User: The target is a putative toxin-antitoxin system toxin component of the PIN family, from Nevskia.

Target sequence: MSALYVIDTNVVVSALLTANPDSPPVVILQRMLGGELRYLLSTDLLAEYRSVLLRPRLMRKHGLDETELDELLTEIAANGTHREPQSSPPSPDPNDAHLLALLDCEPRAVLVSGDELTLYAVTPRSRSMTPRELVEHLGANG

Starting minibinder: SREDIELLERIFESIRRSVEGFLRNVRRILEAAGGTLTIEEAARLVEQQPRNLPAQLRVQGMQIRMVLDEMEEEAQ

The predicted pose of the binder on its target:
Amino acid sequence: MSALYVIDTNVVVSALLTANPDSPPVVILQRMLGGELRYLLSTDLLAEYRSVLLRPRLMRKHGLDETELDELLTEIAANGTHREPQSSPPSPDPNDAHLLALLDCEPRAVLVSGDELTLYAVTPRSRSMTPRELVEHLGANG
Amino acid sequence: SREDIELLERIFESIRRSVEGFLRNVRRILEAAGGTLTIEEAARLVEQQPRNLPAQLRVQGMQIRMVLDEMEEEAQ
């Protein structure tokens, strides 16, 4: 039985800011793009990926233009499982509301985030892991 | 530098793994065709596979550019 993940924005961002193909965020992104990882998306989560990656400072670092980024995001969307939660629990940080809503509507999903302090504070510990932990669980080194 | 060359070699190995994954996925879909997948379902899944590999290669191309930019800066 394959697990189902929610990939936090910081994982996708980190993957596009390093030349190291063996870093855990890159391994995860390559699995998403290769259709070898089951992950959830909502309209809001995908919009967050786009909004953050279009920030001028990040565009200078990854070097993708808007067209190239949209092509990449289209393939991320094509390989993901789409859910649109009807409502979300109240959230102390409105920027996390869409992540909580996804996790609530899919009880077996696991959040994957490199920002342990922020996101682990709002999710049950049994329902989250770091990018490194995901890569170790998958048994792949890229 | 040596570090830059070693990083390029790891990126090339990453490309090889992406191509191997693509071939494995296509083989898996074709083996399921006419059994657990209808021929039409298998065709749609196979059509997606060629799109996956260019997206993976774009990330690897970006990484190569980052290494080349670092090498150029080192030469200044």

Expert: All structures and binding outcomes here are computational predictions, unconfirmed by measurement.

User: What happens with S to L at binder position 14 and M to V at 62?

Expert: The pair is predicted to diminish binding sharply. In the template, the best design so far, S14 in helix 1 rests against target P21, and M62 in helix 2 against target L16 and H62. Valine may lack methionine's reach, but the variant has no reliable pose, and neither change can be blamed alone.

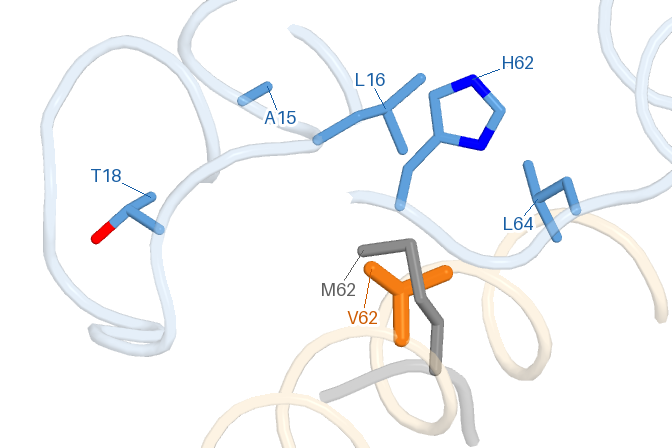
M to V at 62 near target L16 and H62, with the old side chain gray, the new orange and target residues blue. The close-ups each come from a single predicted structure, whose polar contacts are dashed; some don't hold up in repeat predictions, and the text doesn't count them.

User: And Q to N at 56?

Expert: It underperforms badly in silico. Binder Q56, in helix 2, hydrogen-bonds with target Q30 and lies against L33. Asparagine still touches Q30 but loses the bonds and L33, probably because it is a carbon shorter.

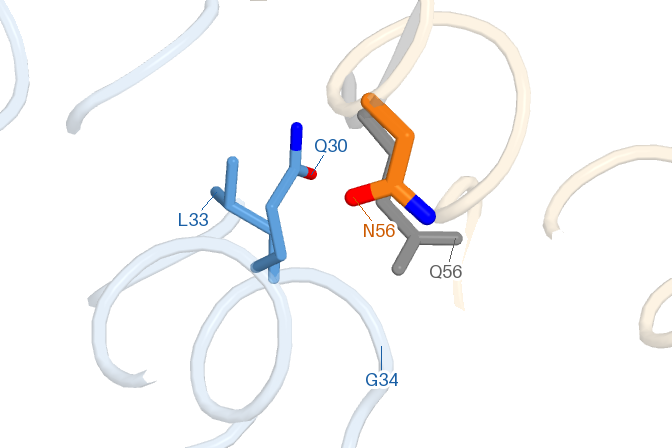
Q to N at 56, with target Q30, L33 and G34.

User: What about I to W at 11 with Q to H at 48?

Expert: This variant is predicted to bind far worse. Binder I11 sits against target P21, while Q48 has no stable partner. Tryptophan could crowd the proline, but with paired changes and no dependable pose, that is a guess.

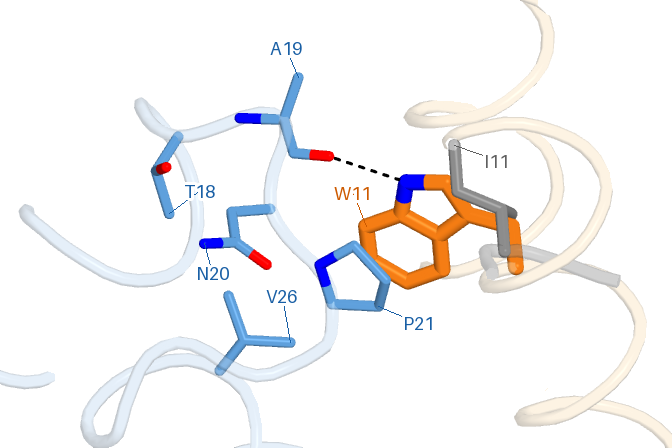
I to W at 11, with target A19, N20 and P21.

User: S to A at 14, by itself?

Expert: That is expected to hurt a great deal. Alanine only grazes target P21, and elsewhere binder R10 leaves P21 and binder R24 loses its salt bridge to target E36. Serine's hydroxyl may help seat helix 1, though it shows no hydrogen bond to the target.

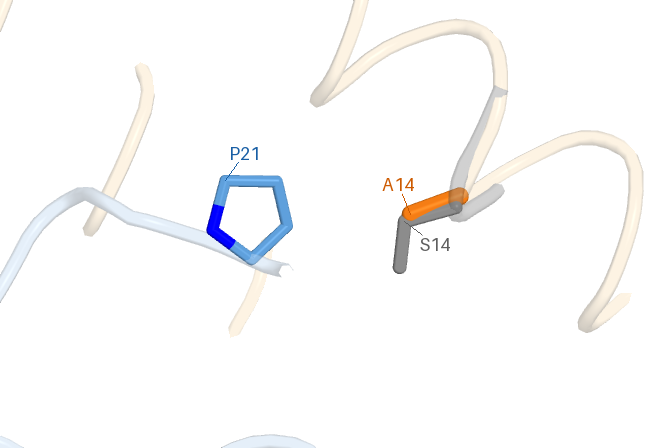
S to A at 14, beside target P21.

User: R to K at 10?

Expert: Predicted binding is about unchanged, so the template keeps arginine. Binder R10 lies against target P21 and forms a salt bridge with D22. Lysine retains only the proline contact, suggesting this bridge is dispensable.

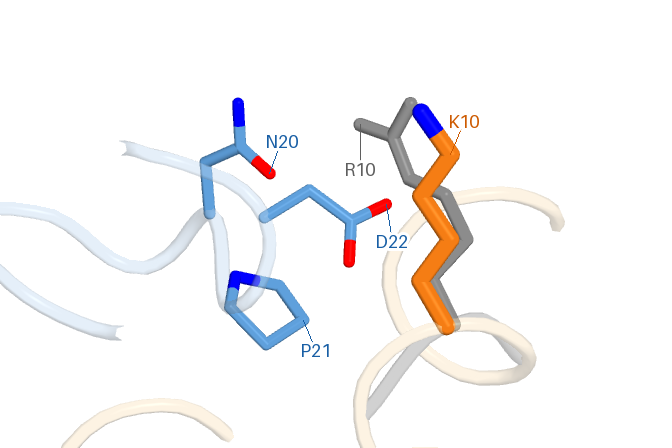
R to K at 10, with target N20, P21 and D22.

User: How about L to E at 23 with D to E at 69?

Expert: The variant outperforms in silico and becomes the template. Neither position, in helices 1 and 2 respectively, holds a target contact before or after. Binder N25 gains a hydrogen bond to target E36, so the benefit may be indirect, and it cannot be assigned to either change.

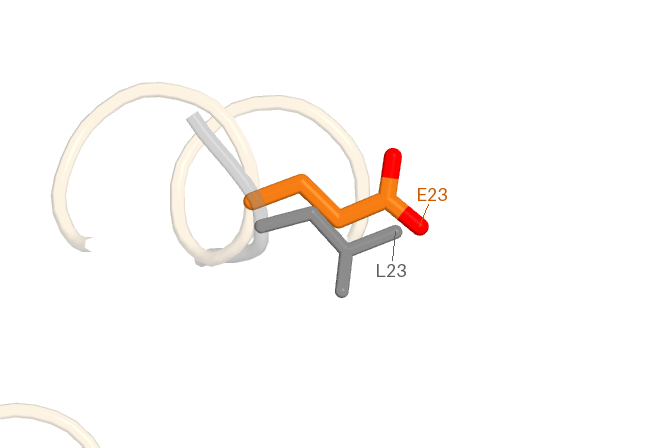
L to E at 23, with no target residue close enough to draw.

User: I to P at 39?

Expert: It is predicted to diminish binding. Neither residue engages the target, yet binder N25 loses its hydrogen bonds to target G34 and E36, and binder Q48 loses one the template makes to target E75. Proline restricts the backbone and may shift helix 2, where it sits.

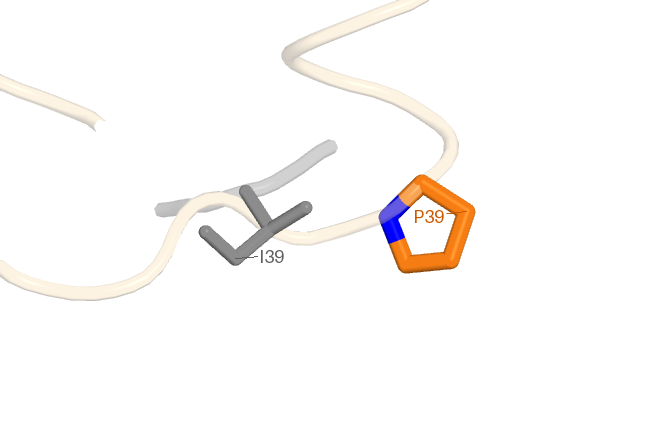
I to P at 39, with the old binder laid onto the new pose and no target residue nearby.

User: S to T at 14 together with Q to S at 63?

Expert: Binding is predicted to be much worse, and no trustworthy pose emerges. Binder S14 normally meets target P21, and binder Q63 lies against target A19. Threonine adds a branch and serine shortens the reach at 63; either could be responsible.

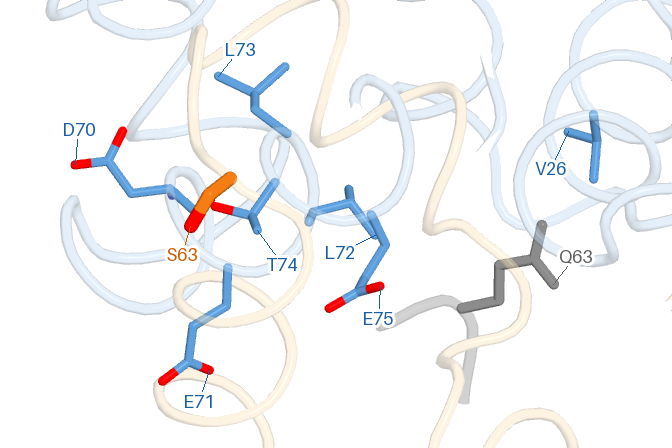
Q to S at 63, with the variant laid onto the earlier pose and target V26 and D70 through E75 drawn.

User: G to M at 21?

Expert: This is expected to hurt considerably. Binder G21, in helix 1, just brushes target E36. Methionine presses against that glutamate, but binder N25 loses its bond to it, and binder Q48 and R51 lose target E75. A greasy side chain apparently displaces better polar pairings.

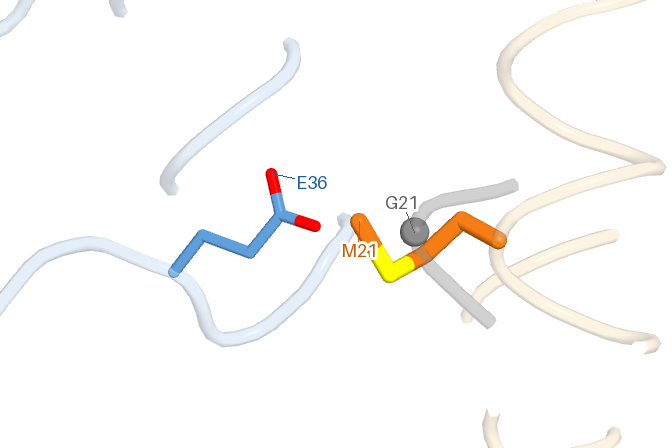
G to M at 21, beside target E36.

User: R to H at 24?

Expert: It underperforms by a wide margin in silico. Binder R24 forms a salt bridge with target E36, whereas histidine, shorter and mostly uncharged, finds no lasting contact. Neighboring binder N25 also loses its hydrogen bonds, so arginine may anchor this stretch of helix 1.

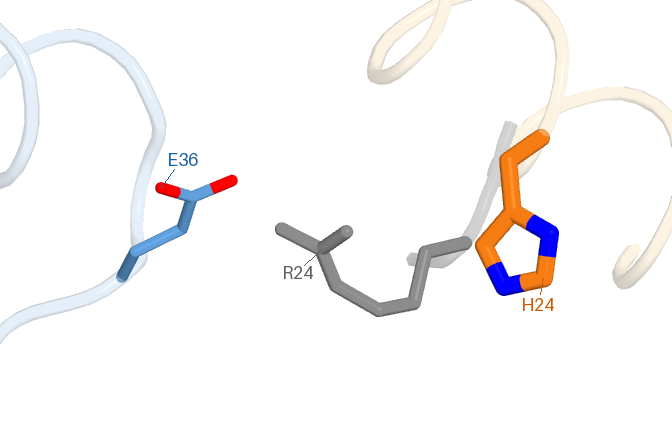
R to H at 24, beside target E36.

User: I to L at 11?

Expert: The variant is predicted to bind far worse. Leucine still meets target P21, but binder R10 trades that proline for a hydrogen bond to target N20, and binder N25 loses its bond to target E36. Since these side chains are isomers, shape probably matters here.

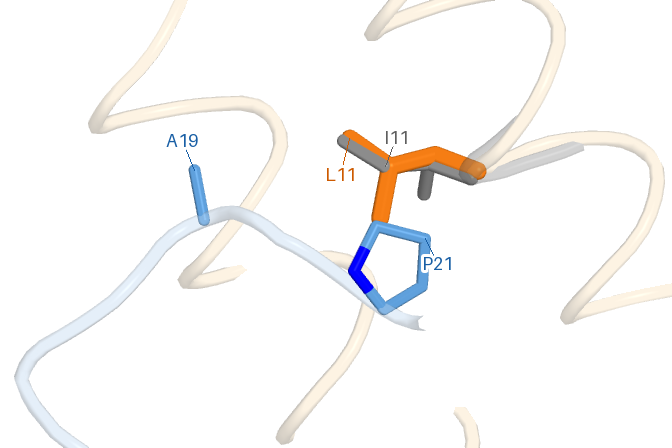
I to L at 11, with target A19 and P21.

User: N to T at 25 with R to Y at 58?

Expert: Together they are predicted to diminish binding greatly. Threonine loses binder N25's hydrogen bonds to target G34 and E36. Binder R58 touches target L64 and forms salt bridges with E68 and E71; tyrosine lies against both glutamates and hydrogen-bonds to E71, but has no charge. Either change could account for the drop.

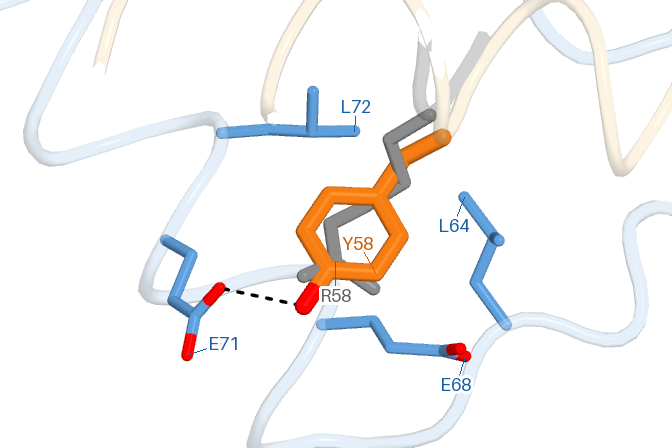
R to Y at 58, with target L64, E68, E71 and L72.

User: P to K at 54?

Expert: This is predicted to boost binding, and the variant becomes the template. Binder P54 has no steady partner, and lysine only skims target E71, so direct contact explains little. A positive charge may suit this acidic patch, or removing proline may steady helix 2.

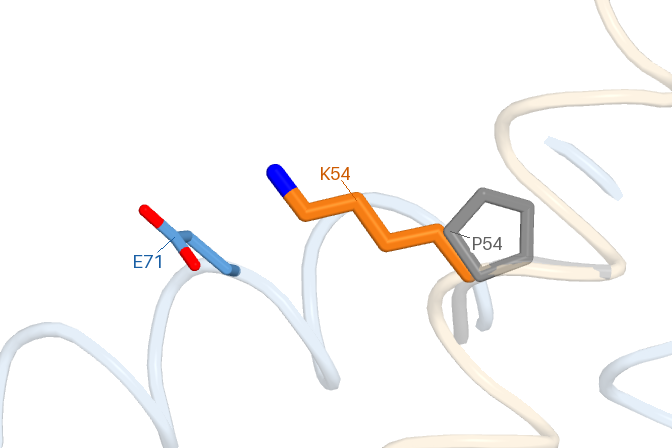
P to K at 54, beside target E71.

User: S to D at 14 with R to Y at 65?

Expert: The pair is expected to hurt severely, and the pose becomes unreliable. Aspartate puts a charge where binder S14 meets target P21, while tyrosine replaces an arginine that lightly touches target H62 and G63. Their effects cannot be separated, though every variant replacing S14 so far fares poorly.

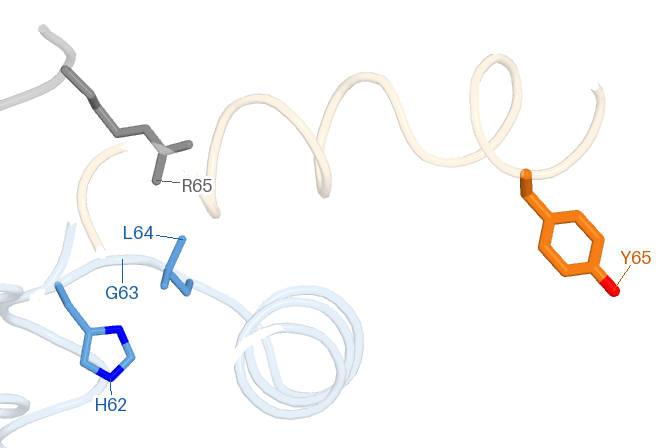
R to Y at 65, with the variant laid onto the earlier pose near target H62, G63 and L64.

User: I to F at 11?

Expert: It underperforms in silico, though less drastically than leucine did. Phenylalanine extends the contact from target P21 to A19 and N20, but binder L7 loses A19, and binder R10 and S14 lose P21. The ring seems to gain its contacts at its neighbors' expense.

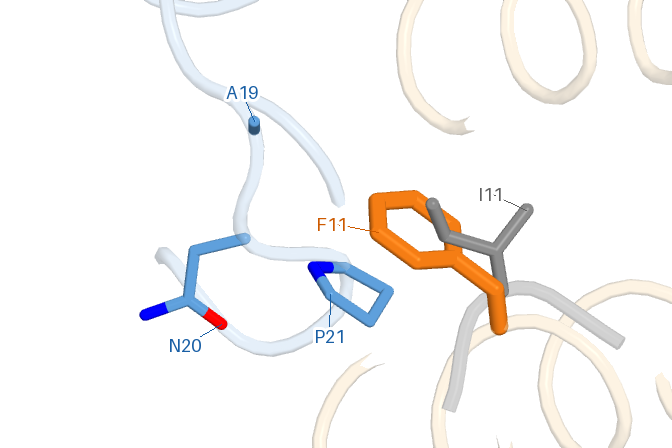
I to F at 11, with target A19, N20 and P21.

User: What does R to K at 10 do on the current template?

Expert: Again there is no clear predicted difference, and arginine stays. Lysine keeps the contact with target P21 and gives up the salt bridge to D22, as before.

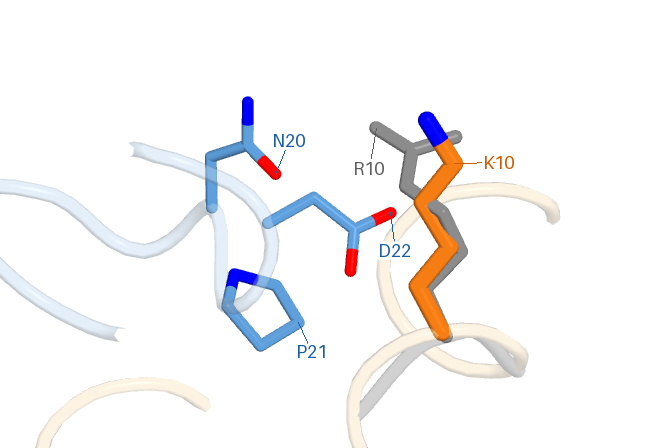
R to K at 10, beside target N20, P21 and D22.

User: S to T at 18 with R to M at 58?

Expert: The variant performs about level in silico and is not carried forward. Threonine drops binder S18's faint contact with target Q30. Methionine loses the salt bridges but lies along target E68, E71 and L72. A long, flexible side chain may suffice at 58, although the paired change clouds that reading.

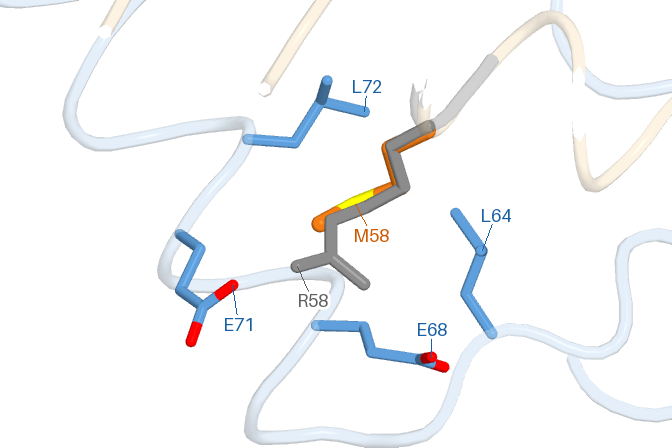
R to M at 58, with target L64, E68, E71 and L72.

User: Which design is best overall?

Expert: The template carrying L to E at 23, D to E at 69 and P to K at 54. It is predicted to bind far better than the start, with a confidently modelled interface.

Final sequence: SREDIELLERIFESIRRSVEGFERNVRRILEAAGGTLTIEEAARLVEQQPRNLKAQLRVQGMQIRMVLEEMEEEAQ

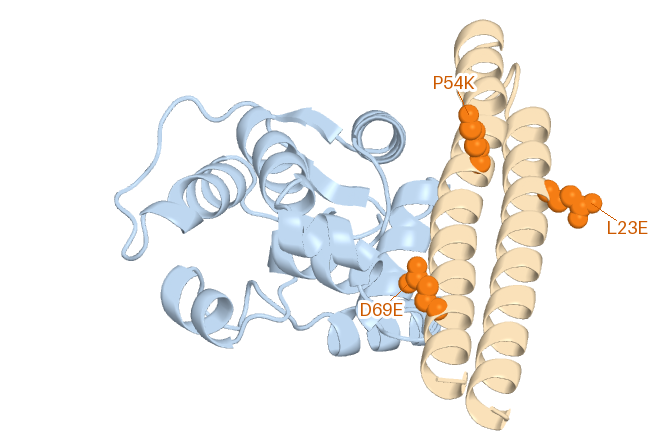
The final complex, with the target pale blue, the binder pale orange and changed side chains as orange spheres.

User: What does this target want from a binder?

Expert: The predictions favor a close fit around target P21, with isoleucine at binder position 11, serine at 14, and arginine or lysine at 10. Near target E36, they favor arginine's reach and charge at 24 and glycine at 21, alongside the hydrogen-bonding N25.

In binder helix 2, they favor glutamine at 56 to reach target Q30 and L33, and lysine over proline at 54. Position 58 appears to accept arginine or methionine. Binder N52, M62, Q63 and M66 also line the modelled interface, though none is varied alone.

They disfavor reshaping 11 or 14, shortening 24 or 56, bulk at 21 and proline at 39. The predicted gains come at the edge of the interface or away from it, with the central contact residues left intact.